# Reviewing minibinder mutations against an Enterobacteriaceae cytoplasmic protein

This site asks a binder to cover aromatic and aliphatic side chains that lie among hydroxyls, charges and exposed backbone. Burying the nonpolar groups is generally favorable, but any polar group stripped of water along with them needs a new partner. The surface spans strands, loops and helices of the target, a cytoplasmic protein from Enterobacteriaceae.

Target sequence, possibly a single domain: MSIICFSSTSNTYFSEENIPAYKASGLWSNDFYALTDEEVDKYYMKTPPKGMYLGSSNGRIAWVCIPPPTQDDLISAANQEKKKRIDQANEHMNSRRWPGKAALGRLTGDELAQYNLWLDYLDALKAVDTSVAQNIACPIRKAIHIK

Starting minibinder, 94 residues: SKQLDELKEKVRKKLEEKGGEFVKVEVAKEIIELVKEVVAKLNDKEFKKAIKEHLGQLILLVKSAGEYIPIFDVKRYLKLIFKLMDVAFEKENQ

Every structure and outcome here is predicted, and none rests on measurement. The binder meets the target mainly through its third and fourth helices. Each mutant is built on, and compared with, the best design so far, called the template.

## Glu53 to Tyr

Glu53, on binder helix 3, hydrogen-bonds to target Ser15, Asn18 and Tyr44. Predicted affinity after the mutation to Tyr stands about level with that of the template, so Glu stays.

The ring lies against target Tyr13, Phe14, Ser15 and Tyr44, while binder Phe72 loses touch with target Tyr53. Aromatic packing seems to repay the lost hydrogen bonds.

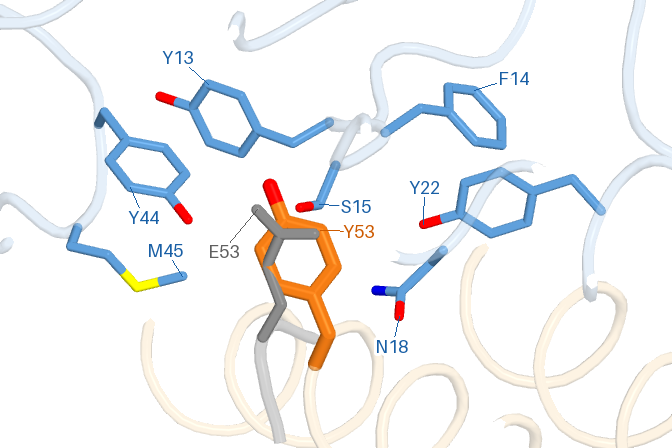
Glu53 to Tyr, with the old side chain gray, the new one orange, and target residues including Tyr13, Phe14, Ser15 and Tyr44 blue. Only one of the repeated predictions is pictured each time, with dashes for its possible hydrogen bonds; the text counts only contacts that most of the models share.

## Phe22 to Tyr

Phe22, on the binder's first strand, rests against target Pro69 and Asp73. There is reason to expect that Tyr here makes binding stronger, and this mutant becomes the template.

The new side chain only grazes target Ile66. A hydroxyl may suit a partly exposed position, but the contacts do not explain the gain.

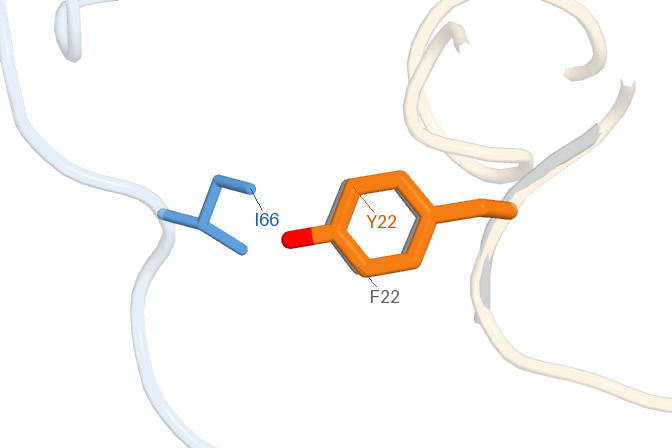
Phe22 to Tyr near target Ile66, with the old binder laid onto the new pose.

## Leu60 to Ala

Leu60, on binder helix 3, sits against target Met45. On the prediction, I'd call Ala a loser for binding, and Leu is kept.

Ala scarcely reaches target Lys46 and Pro48, and the binder shifts. Its Glu53 gains a hydrogen bond to target Tyr44 but loses contact with target Phe14, Tyr22 and the Ser15 backbone. A methyl group is probably too small to seat this part of the helix.

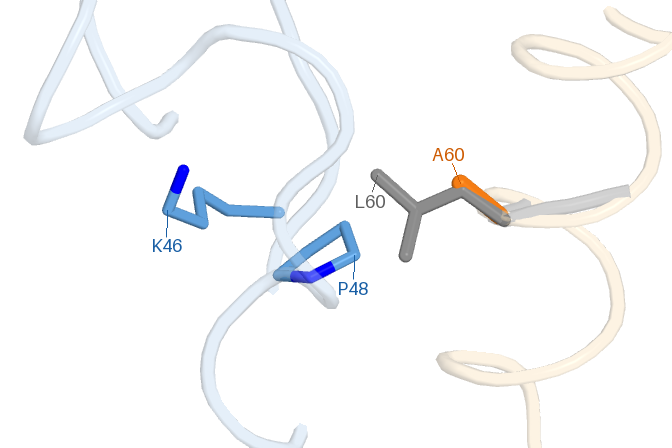
Leu60 to Ala, overlaid beside target Lys46 and Pro48.

## Leu80 to Ile

Leu80, on binder helix 4, touches target Thr12, Phe14 and Leu27. Applied to the template, Ile is predicted to favor binding, and it is carried forward.

Ile keeps target Thr12 and Phe14 but gives up Leu27, and binder Arg76 no longer leans on Thr12. The beta-branched shape may fit this patch better, though the contacts alone do not show why.

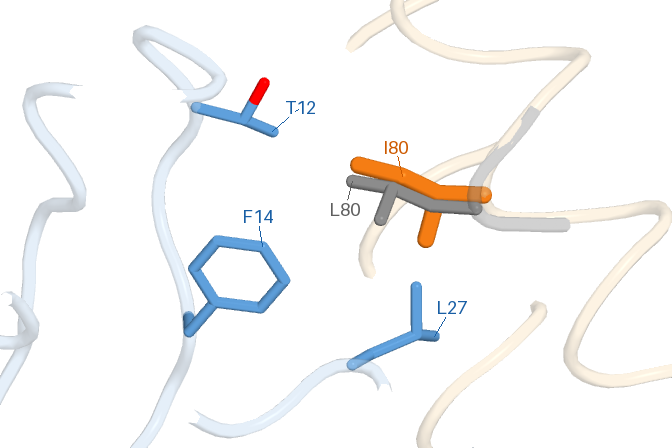
Leu80 to Ile among target Thr12, Phe14 and Leu27.

## Lys18 to Gln

Lys18 lies in a binder loop with no lasting target contact. With Gln in its place, predicted binding is roughly maintained, and the template is unchanged.

Gln just brushes target Gln80. Contacts come and go elsewhere, but this position is probably too peripheral for its charge to matter much.

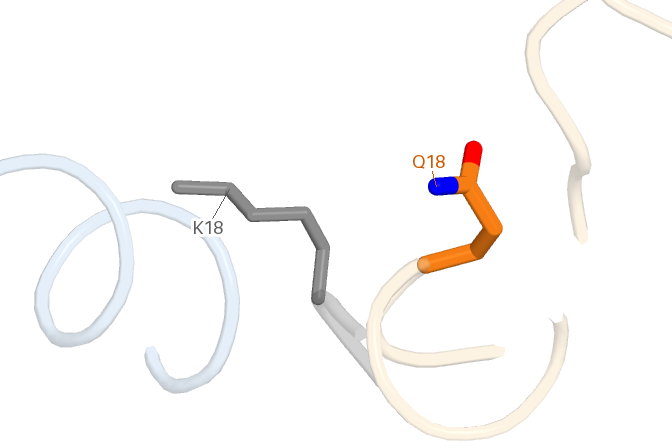
Lys18 to Gln in overlay, with no target residue close enough to draw.

## Gln57 to Lys

Gln57, on binder helix 3, lies against target Tyr13. The computed verdict on Lys is a large loss in binding, so Gln stays.

Lys still touches target Tyr13 and hydrogen-bonds to its backbone and to Thr12. However, binder Pro70, Arg76 and Tyr77 lose their respective contacts with target Tyr53, Leu54 and Thr12, and binder Glu21 nears the like-charged target Asp73. The cost of burying a positive charge and disturbing its neighbors may far outweigh the new hydrogen bonds.

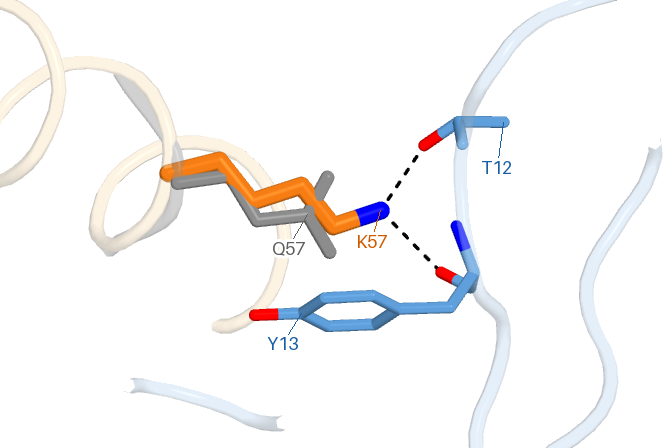
Gln57 to Lys, overlaid beside target Thr12 and Tyr13.

## Ser64 to Asp

Ser64, on binder helix 3, touches and hydrogen-bonds to target Thr47. Modelled affinity with Asp stands about level with the template's, and Ser remains.

Asp makes the same contacts, which suggests that either small polar side chain serves and that the charge is tolerated.

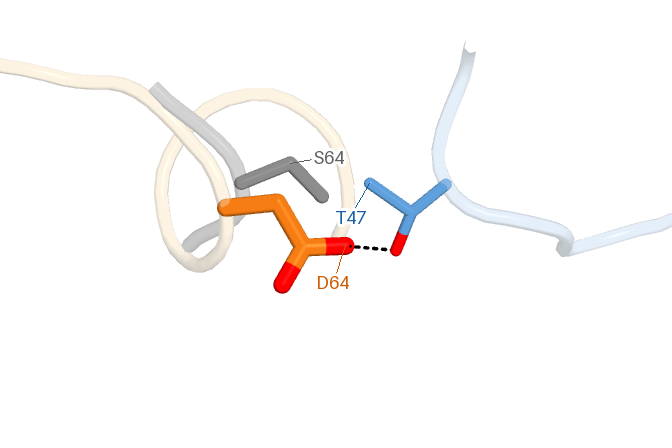
Ser64 to Asp, overlaid next to target Thr47.

## Lys49 to His

Lys49, on binder helix 3, forms a salt bridge with target Glu17. His can be expected to make binding neither stronger nor weaker, and it is not adopted.

His hydrogen-bonds to target Glu17 and Asn18, while binder Ala50 and Glu53 shed some contacts and Glu53 comes close to the negative target Glu17. The new hydrogen bonds plausibly offset these costs and the missing salt bridge.

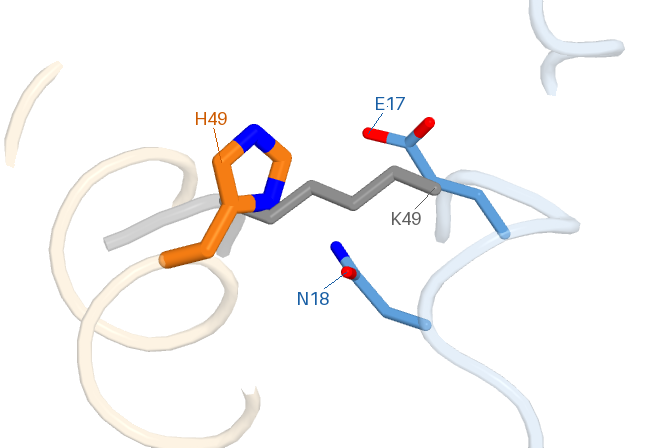
Lys49 to His with target Glu17 and Asn18.

## Leu84 to Glu

Leu84, on binder helix 4, nestles among target Ala21, Tyr22 and Leu27. I'd call Glu a predicted loser for binding, and the template keeps Leu.

Glu retains only target Leu27. The binder moves, breaking the hydrogen bonds from its Glu53 to target Asn18 and from its His54 to target Tyr22. This largely nonpolar patch probably cannot compensate a carboxylate for losing water.

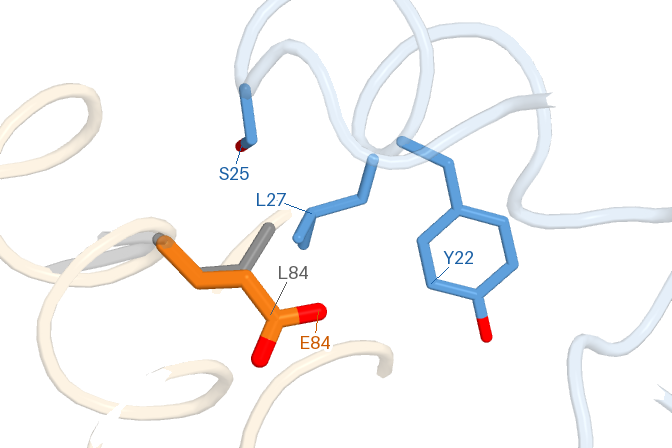
Leu84 to Glu, overlaid near target Tyr22, Ser25 and Leu27.

## Glu53 to Leu

In the current template, binder Glu53 touches target Phe14 and hydrogen-bonds to target Ser15, Asn18 and Tyr22. Placed here, Leu disfavors binding in the model and is set aside.

Leu contacts only target Ser15. Tyr also gives up the hydrogen bonds but covers a broad aromatic surface, so Leu likely suffers because it supplies neither polar bonds nor comparable packing.

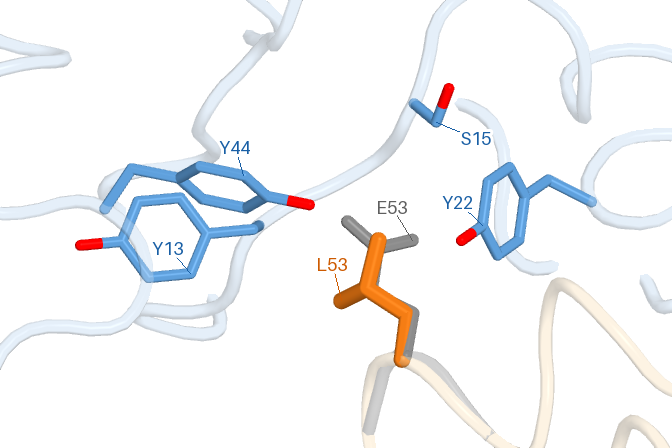
Glu53 to Leu, overlaid among target Tyr13, Ser15, Tyr22 and Tyr44.

## Lys79 to Glu

Lys79, on binder helix 4, makes only glancing contact with target Gln71. With Glu applied, binding is expected to hold about steady, and Lys stays.

Glu finds no persistent partner on the target. Although contacts rearrange elsewhere, the tolerated reversal suggests that the sign of this charge matters little.

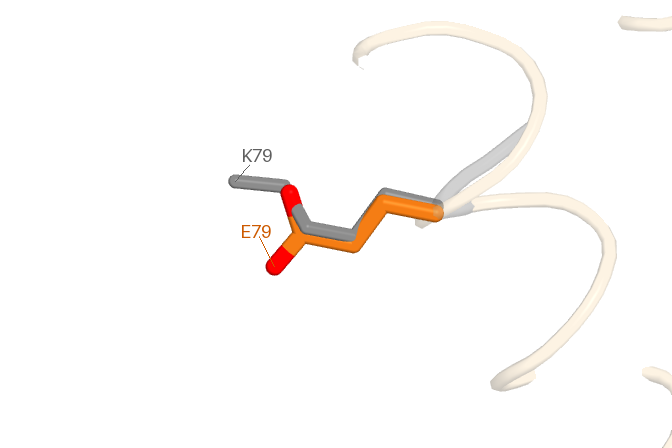
Lys79 to Glu in overlay, with no target residue within drawing range.

## Ser64 to Gln

Binder Ser64 still hydrogen-bonds to target Thr47. For Gln, the computed verdict on binding is neutral, leaving the template as it is.

The longer side chain lies along target Thr47 and Pro48 and hydrogen-bonds to the Met52 backbone. This looks like an even exchange of polar partners, consistent with the tolerance for Asp.

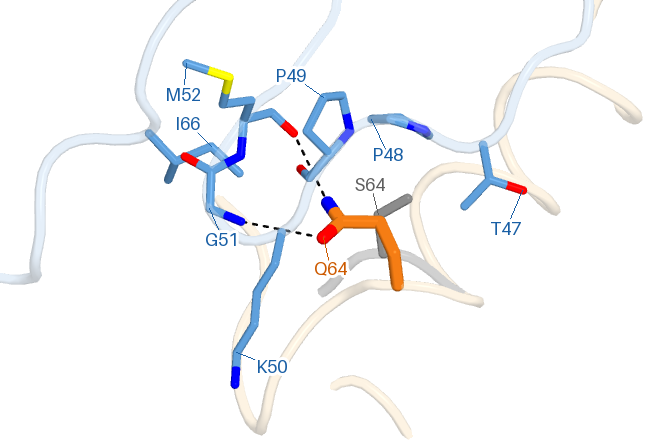
Ser64 to Gln, overlaid beside target Thr47 through Met52 and Ile66.

## Lys79 to Gly

Binder Lys79, which merely skims target Gln71, now loses its side chain altogether. Predicted affinity with Gly stands below that of the template, so the mutation is dropped.

Gly has no stable target contact, and binder Pro70 and Ile80 part from target Tyr53 and Phe14, respectively. Since Glu is tolerated, the lost positive charge is an unlikely cause. Lys and Glu both suit helices, whereas flexible Gly may loosen helix 4.

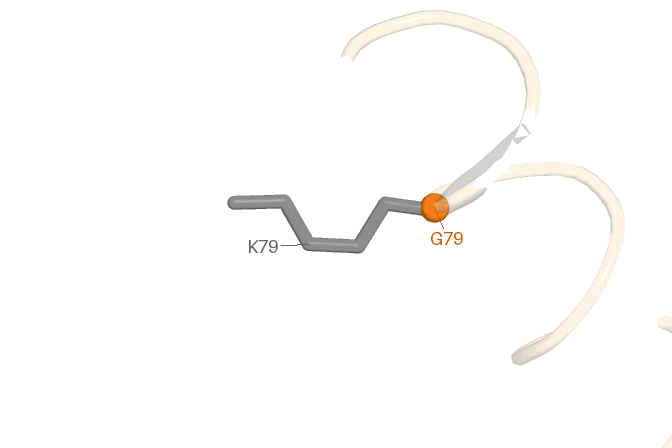
Lys79 to Gly in overlay, with no target residue near enough to show.

## Pro70 to Leu

Pro70, on the binder's second strand, rests on target Tyr53. There is reason to expect that Leu leaves binding much the same, and Pro is retained.

Leu meets target Ile66 instead, apparently trading one nonpolar contact for another of similar worth.

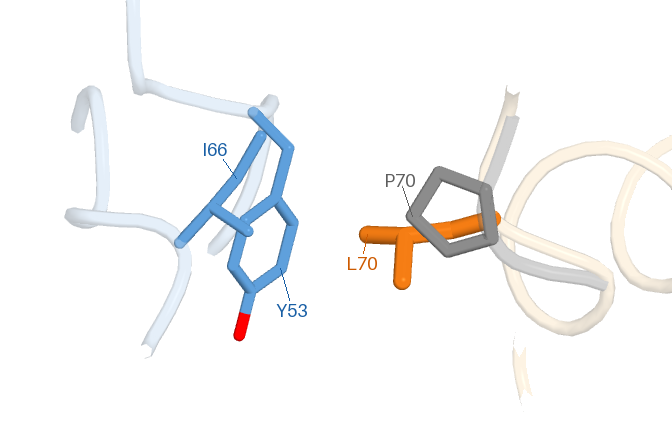
Pro70 to Leu, overlaid near target Tyr53 and Ile66.

## Pro70 to Val

The same binder proline, lying against target Tyr53, changes to Val. Going by the model, I'd call this a loser for binding, and Pro again stays.

Val makes no consistent target contact, the pose changes, and binder Arg76 loses its hydrogen bonds to the backbone of target Asn11 and Leu54. Val may lack both the local shape of Pro and the reach of Leu.

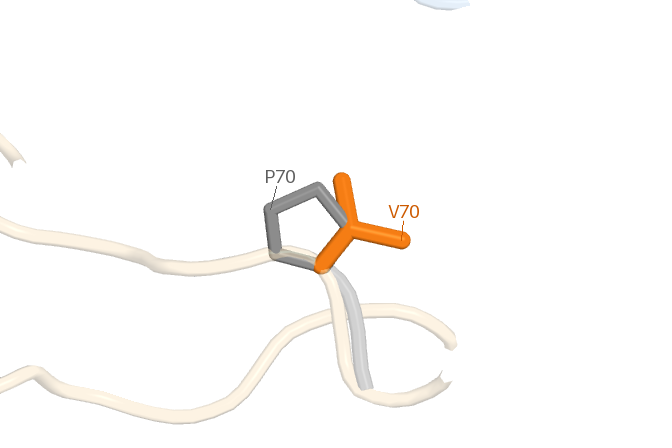
Pro70 to Val in overlay, with no target residue close enough to appear.

## Asp73 to Leu

The binder's own Asp73, on helix 4, hardly reaches target Tyr53. Applied to the template, Leu favors binding in the prediction and is carried forward.

Leu settles against target Tyr53 as binder Pro70 leaves it. The pose shifts, and binder Tyr22 now touches target Pro69 and hydrogen-bonds to the backbone of Pro67 and Pro68. Binder Arg76 loses target Asn11, and binder Ile80 loses target Phe14. A nonpolar side chain probably suits the aromatic ring better than a carboxylate does, though the repositioning may also contribute.

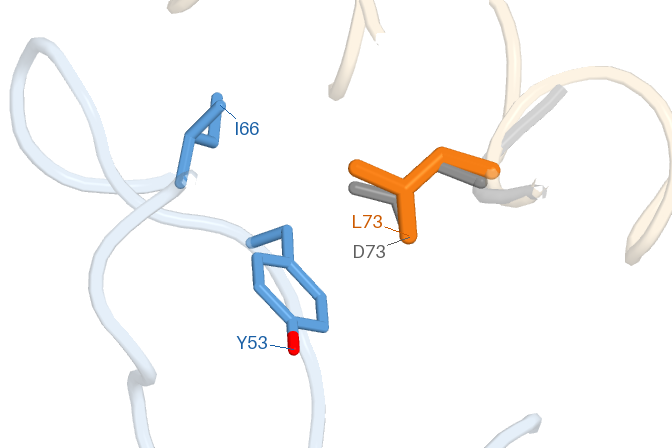
Asp73 to Leu, overlaid beside target Tyr53 and Ile66.

## Phe22 to Tyr, Asp73 to Leu and Leu80 to Ile together

The best design overall carries these three mutations: SKQLDELKEKVRKKLEEKGGEYVKVEVAKEIIELVKEVVAKLNDKEFKKAIKEHLGQLILLVKSAGEYIPIFLVKRYLKIIFKLMDVAFEKENQ

It is predicted to bind far better than the starting design, and its interface is modelled with confidence.

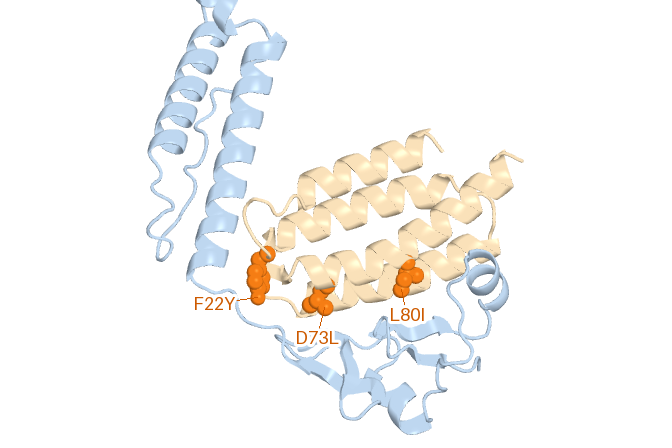
The whole final complex, with the target pale blue, the binder pale orange and the side chains that differ from the start as orange spheres.

## What this target wants from a binder

The predictions favor a nonpolar face on binder helix 4, with Leu73 on target Tyr53, Ile80 on target Thr12, and Leu84 among target Ala21, Tyr22 and Leu27. On the binder's strands, they prefer Tyr to Phe at position 22, where the hydroxyl can reach target backbone, and Pro or Leu to Val at position 70.

On binder helix 3 they favor mixed chemistry: the bulk of Leu60 against target Met45, neutral Gln57 beside target Tyr13, and either hydrogen-bonding Glu or broadly packing Tyr at position 53. Binder positions 18, 49 and 64 accept the polar alternatives tried, and position 79 accepts either charge. Binder Arg76 hydrogen-bonds to target backbone in the final model, but no mutant tests it directly.

Above all, the predictions argue against Lys at binder position 57. They also disfavor Glu at 84, Ala at 60, Leu at 53 and Gly at 79, even though that last position lies almost clear of the target.